Biochemist: Which surface of mouse three prime repair exonuclease 2 does this nanobody cover?

The target sequence is MSEPPRAETFVFLDLEATGLPNMDPEIAEISLFAVHRSSLENPERDDSGSLVLPRVLDKLTLCMCPERPFTAKASEITGLSSESLMHCGKAGFNGAVVRTLQGFLSRQEGPICLVAHNGFDYDFPLLCTELQRLGAHLPQDTVCLDTLPALRGLDRAHSHGTRAQGRKSYSLASLFHRYFQAEPSAAHSAEGDVHTLLLIFLHRAPELLAWADEQARSWAHIEPMYVPPDGPSLEA

The starting nanobody is QLQLVESGGGLVQAGGSMRLSCAASGTLKLFLMGWHRQAPGKQRELVAKIFLGIIIYDDSVKGRFTISRDNTKNTVYLQMNSLKVEDTAVYYCAAIHAVYDDDPYWGQGTQVTVSS

Modelled complex:
Amino acid sequence: MSEPPRAETFVFLDLEATGLPNMDPEIAEISLFAVHRSSLENPERDDSGSLVLPRVLDKLTLCMCPERPFTAKASEITGLSSESLMHCGKAGFNGAVVRTLQGFLSRQEGPICLVAHNGFDYDFPLLCTELQRLGAHLPQDTVCLDTLPALRGLDRAHSHGTRAQGRKSYSLASLFHRYFQAEPSAAHSAEGDVHTLLLIFLHRAPELLAWADEQARSWAHIEPMYVPPDGPSLEA
Amino acid sequence: QLQLVESGGGLVQAGGSMRLSCAASGTLKLFLMGWHRQAPGKQRELVAKIFLGIIIYDDSVKGRFTISRDNTKNTVYLQMNSLKVEDTAVYYCAAIHAVYDDDPYWGQGTQVTVSS
């Protein structure tokens, strides 16, 4: 009972939102790539030997219009705004979004491991907040893995010192450059960032799978990022 | 706070074997465990470390020393074979949290003396 369940499907995710955690952000874009464990154990490569995404890959990318305004910084970085989202007729994170997410996850062989970069500090609490607001749940045996502390810890395990190699950046862009000697495409879109994350994961797949099998955290232990202040009730 | 207690040191003849143990007061989950040593007049140096199947040995001990861990007993071992006089040192167990940027936890050390 103390070991997390062994996940059969890894669902890589990224969120774009209206701001930083202290601004009570709302999701504006979500992307999910579902990858079976066997594809992570047997990475695919092109003719030049470069890693490519698995051929068997389910994708879901959704935009939604938040009720809270974007901070100027968040809008600049993501290229999203309430104006553009409303112009395209996007509603918020609502029941339709929840049913779509649940349908996507339900077709995957479980248990599911959600994977996000810096996910314990951002993506997982924020998704938890939006799901709880609507009384929605994920499958009971869902686990989650944050690639940022995992990769930092794995690098620490390989070094001879008691400190990580100075103050290395563990941003997605820095990791991608370090591993592939290239710049990631489509940075700061949810789908572009998930694509980058999946390639980084594939590069370190044996160690990250071992980390997941021993150290993944139950989704049930993720706490929401915030509780809405005294405003419209969700009880109706 | 994690506490570490080394045991198993002592006097041994060159070419002999010795096994060190490090008992931890709590779980080793998420801890990078290792052995360091400090010879007289020298700086403390890494001997071996272990985490999630990743094992690193100093070149001076590779092939002679074996690190292992038993998470059910919260214990880390160092099997030392083909001991040399140069292996004489105080051996310290260390624990470093893989995720948090905390200072290492150290044991008090156990003396290993290899006589010719």

Structural biologist: A mostly helical patch, including target Arg156, Ala157 and His158 on one stretch and Trp211, Glu214 and Gln215 on another. Numbering is sequential along each chain, with no antibody scheme. The structures are computed, so every binding effect is a prediction rather than a measurement.

Biochemist: If the binder carried H97W, would binding get stronger?

Structural biologist: No, it is predicted to weaken sharply. The backbone of His97, in CDR3, hydrogen-bonds to target Arg156. With tryptophan the binder has no reliable placement, perhaps because the larger ring disturbs the loop.

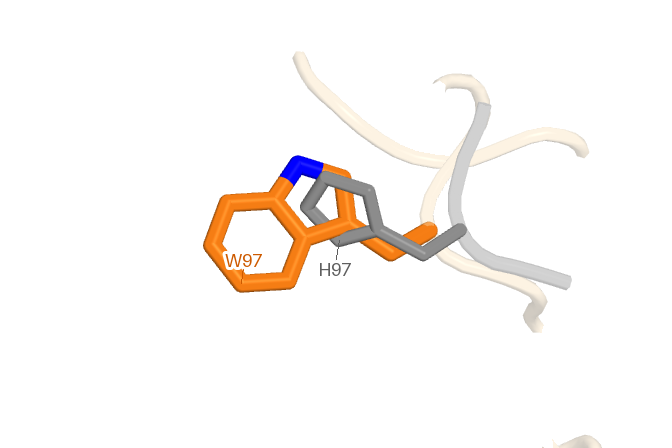
H97W, with the old side chain gray and the new one orange; target residues, otherwise blue, are too distant to appear. Dashes in these pictures mark polar contacts in a single prediction; the discussion ignores those that don't recur across predictions.

Biochemist: Does L30K make a better or a worse binder?

Structural biologist: Neither; predicted binding stays comparable. Leu30 in CDR1 rests against target Trp211 and Gln215, whereas lysine only grazes Gln215. Binder Asp101 loses its salt bridge to target Arg156, but new hydrogen bonds from binder Lys29 to the target's N-terminal backbone may compensate.

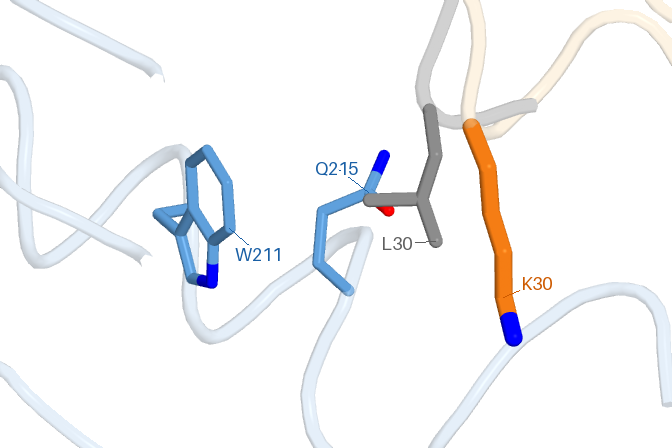
L30K beside target Trp211 and Gln215.

Biochemist: Would K29R+H97K+P104D be a gain or a loss?

Structural biologist: A large predicted loss. In the parent sequence, meaning the best design so far, these residues meet target Gln215, Arg156 and, faintly, Thr162, respectively. The variant cannot be positioned with confidence, and no single mutation can be blamed.

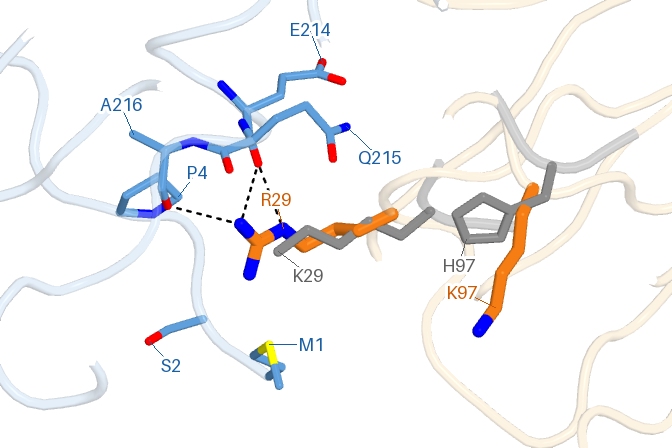
K29R+H97K, with target residues including Glu214, Gln215 and Ala216.

Biochemist: Would P104T strengthen binding?

Structural biologist: No, modelled binding weakens. Pro104 in CDR3 brushes target Thr162. Threonine makes no lasting contact, and binder Ile96 also leaves Thr162. Proline's rigidity may help shape the loop.

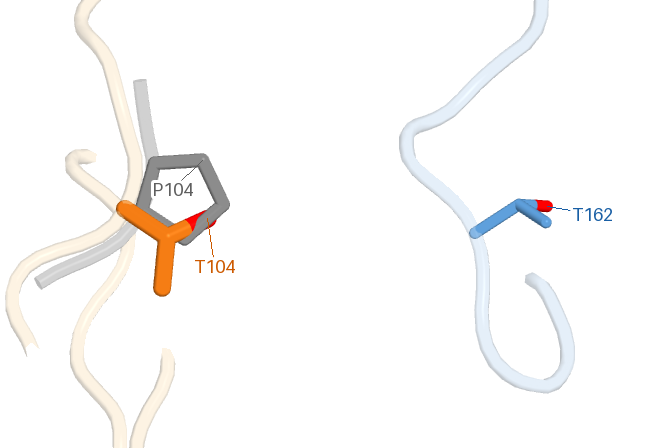
P104T near target Thr162.

Biochemist: Is the binder better or worse with Y100W?

Structural biologist: Worse, by prediction. Either residue at this CDR3 position bonds to target Arg156 through its backbone. Despite new contacts elsewhere, binder Asp101 loses its salt bridge to that arginine, so the bulkier ring may unsettle its neighbor.

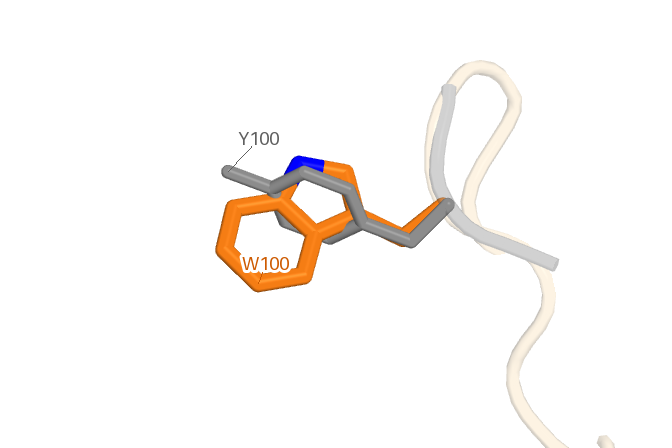
Y100W, with no target residue near enough to draw.

Biochemist: Is L32I+F51G+Y100K a gain or a loss?

Structural biologist: Neither, as computed. Isoleucine at CDR1 position 32 keeps leucine's packing against target Arg156 and Ala157, and binder Lys100 keeps the backbone bond. Removing CDR2's Phe51 ring gives up target Trp211 and most contact with Ala157. Binder Leu52 now reaches target Gly153 and Leu154, possibly offsetting that.

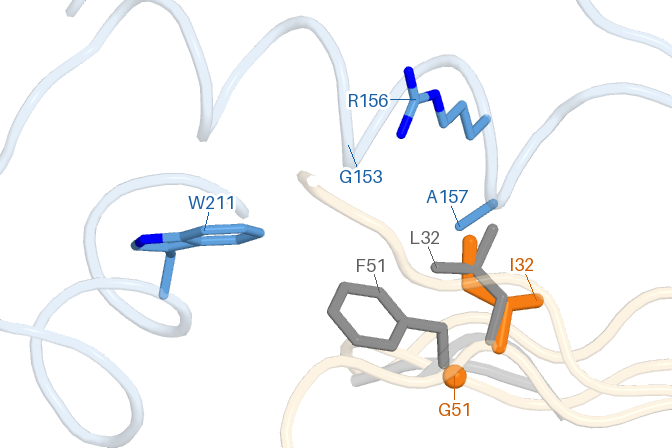
L32I+F51G with target Gly153, Arg156, Ala157 and Trp211.

Biochemist: Would K29L tighten binding?

Structural biologist: No, it is expected to weaken. Binder Lys29 lies against target Gln215, while leucine only skims Glu214 and Gln215. Binder Lys49 and Asp101 also lose their bonds to target Arg156, though other contacts form. A long, polar side chain may suit this edge better.

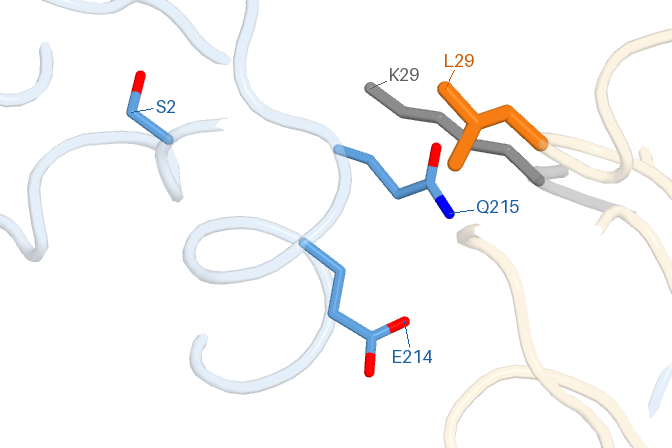
K29L with target Ser2, Glu214 and Gln215.

Biochemist: Does A98D give a better or a worse binder?

Structural biologist: A far worse one in the predictions. Ala98 in CDR3 lightly touches target Gly153, Arg156 and Trp211; with aspartate, no dependable complex emerges. Burying a charge beside the tryptophan is probably costly, even with arginine nearby.

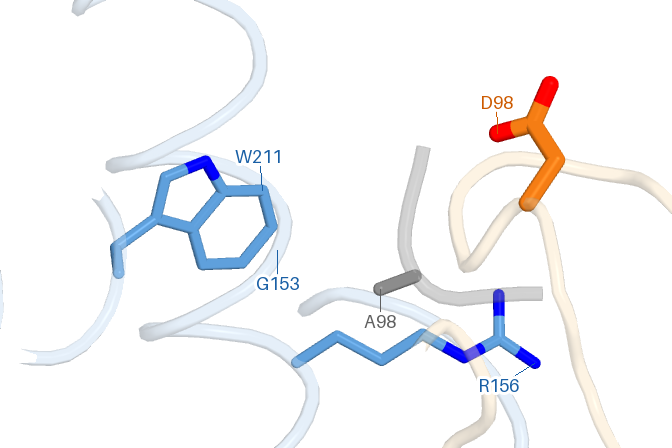
A98D with target Gly153, Arg156 and Trp211.

Biochemist: Would G53I be a gain or a loss?

Structural biologist: A predicted gain. Gly53 in CDR2 has no persistent contact, whereas isoleucine nestles against target Pro206, Glu207 and Ala210, apparently covering unused surface. Binder Phe51 adds contact with target Leu154, and framework Arg69 forms a salt bridge with target Glu214. This becomes the parent sequence.

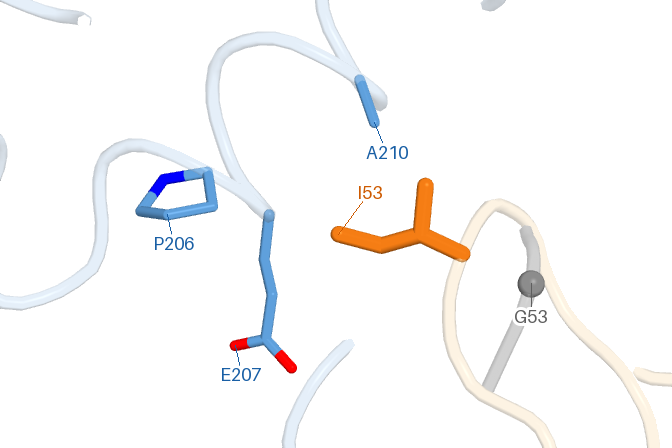
G53I with target Pro206, Glu207 and Ala210.

Biochemist: If that parent carried L30D+L32I+A98V, would it bind more strongly?

Structural biologist: Yes, it is predicted to. Binder Asp30 gives up target Trp211 and scarcely reaches Gln215, while Ile32 preserves leucine's contacts. Binder Val98 turns alanine's glancing contacts into packing against target Gly153 and Trp211, and its backbone bonds to Arg156. The credit cannot be divided here, and all three carry forward.

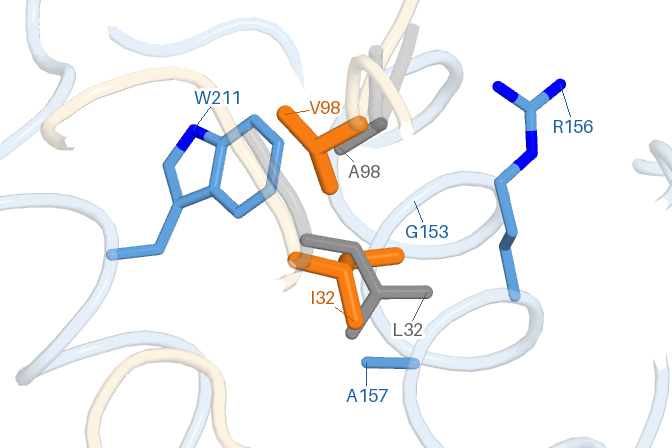
L32I+A98V with target Gly153, Arg156, Ala157 and Trp211.

Biochemist: Is the binder better or worse with I96E?

Structural biologist: Slightly better, as modelled. Ile96 in CDR3 leans on target Thr162; glutamate instead lies along target Arg156 and pairs with its positive charge. Binder Asp103 loses a salt bridge to target Arg163, which may limit the benefit. Glu96 joins the parent sequence.

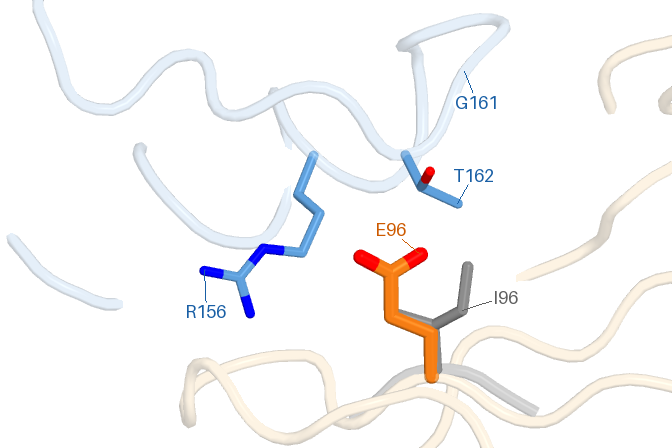
I96E with target Arg156, Gly161 and Thr162.

Biochemist: Is V98A a gain or a loss?

Structural biologist: Neither, by prediction. Alanine loses packing against target Gly153 but keeps Trp211 and the backbone bond to Arg156, while binder Val99 picks up target Pro149. Either small nonpolar residue seems adequate. The parent sequence keeps valine.

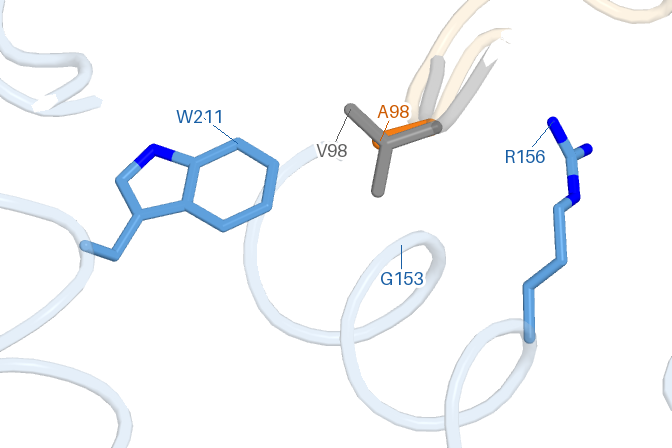
V98A with target Gly153, Arg156 and Trp211.

Biochemist: Would F51G+V98A+Y100K strengthen binding?

Structural biologist: No, predicted binding falls steeply, with no trustworthy placement. Glycine removes the ring that contacts target Leu154, Ala157 and Trp211, and the other mutations alter residues whose backbones hold Arg156. Yet each appears in an earlier, tolerated variant. Context seems to matter, and the contacts do not explain how.

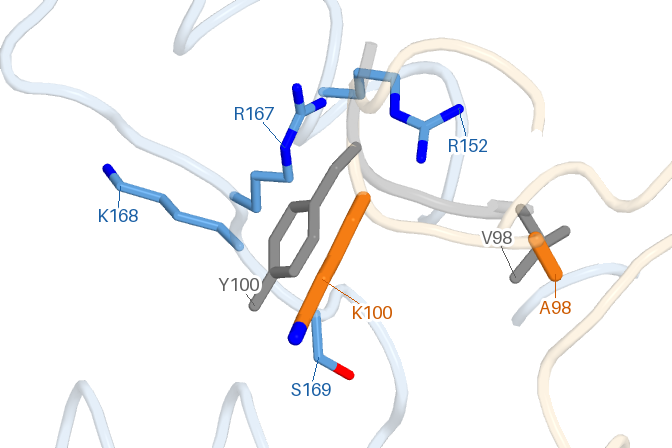
Y100K+V98A, with the old binder laid onto the new pose, near target Arg152, Arg167, Lys168 and Ser169.

Biochemist: Does I32N make a better or a worse binder?

Structural biologist: A much worse one, as computed. Binder Ile32 sits against target Arg156 and Ala157, and asparagine leaves the binding arrangement uncertain. Leucine and isoleucine both pack here, suggesting a need for a hydrophobic side chain.

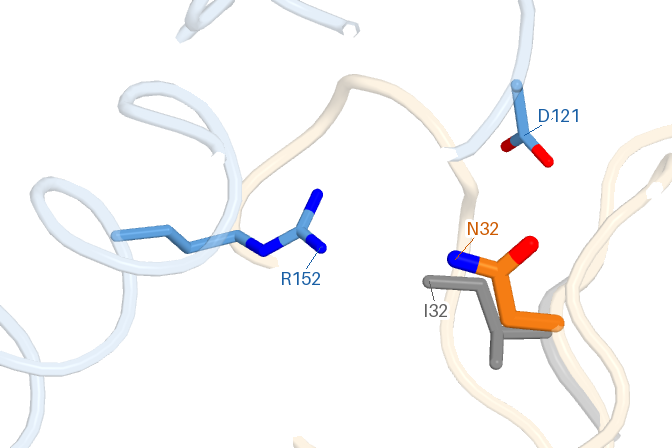
I32N, with the old binder laid onto the new pose, near target Asp121 and Arg152.

Biochemist: Would Y100N be a gain or a loss?

Structural biologist: A predicted gain, and it is kept. Asparagine retains tyrosine's backbone bond to target Arg156. Binder Val99 gains packing against target Pro149, while binder Lys49 loses a hydrogen bond to target Ser159. A smaller residue may let the loop settle, consistent with tryptophan faring worse, though the contacts do not establish that.

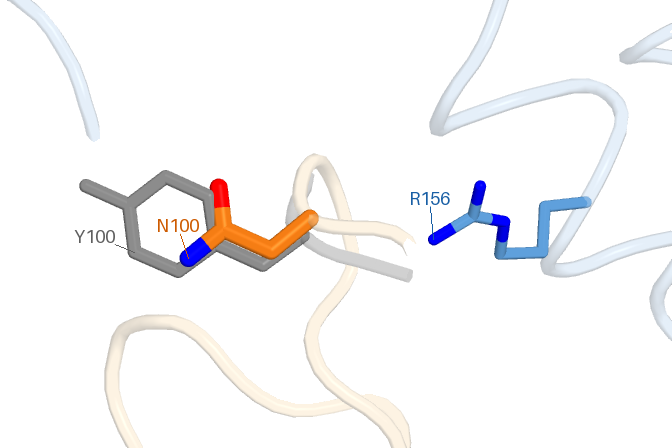
Y100N beside target Arg156.

Biochemist: Which design is best overall?

Structural biologist: The one carrying L30D+L32I+G53I+I96E+A98V+Y100N, predicted to bind far better than the start, with a confidently modelled interface.

Its sequence is QLQLVESGGGLVQAGGSMRLSCAASGTLKDFIMGWHRQAPGKQRELVAKIFLIIIIYDDSVKGRFTISRDNTKNTVYLQMNSLKVEDTAVYYCAAEHVVNDDDPYWGQGTQVTVSS

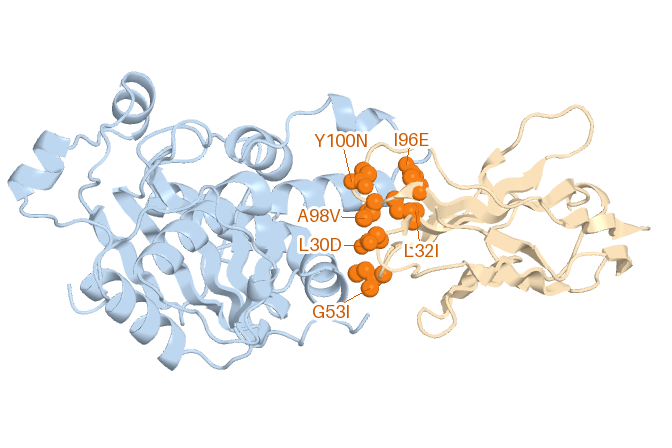
The final complex, with the target pale blue, the binder pale orange and side chains that differ from the start as orange spheres.

Biochemist: So what does this target want from a binder?

Structural biologist: The predictions favor surrounding target Arg156 with the binder's acidic Glu96 and Asp101 and the backbone of positions 97, 98 and 100. They also favor hydrophobic residues at binder positions 32, 51 to 54, 56 and 99, covering the helical surface around target Ala157, Ala210 and Trp211. Binder Lys29, Lys49 and Arg69 add polar contacts.

In CDR3, they prefer a small nonpolar residue at 98, asparagine over large aromatics at 100, and keeping His97 and Pro104. They disfavor leucine at binder position 29, asparagine at 32, tryptophan at 97 or 100, and aspartate at 98, and they caution against assuming that mutations tolerated in one parent sequence will suit another.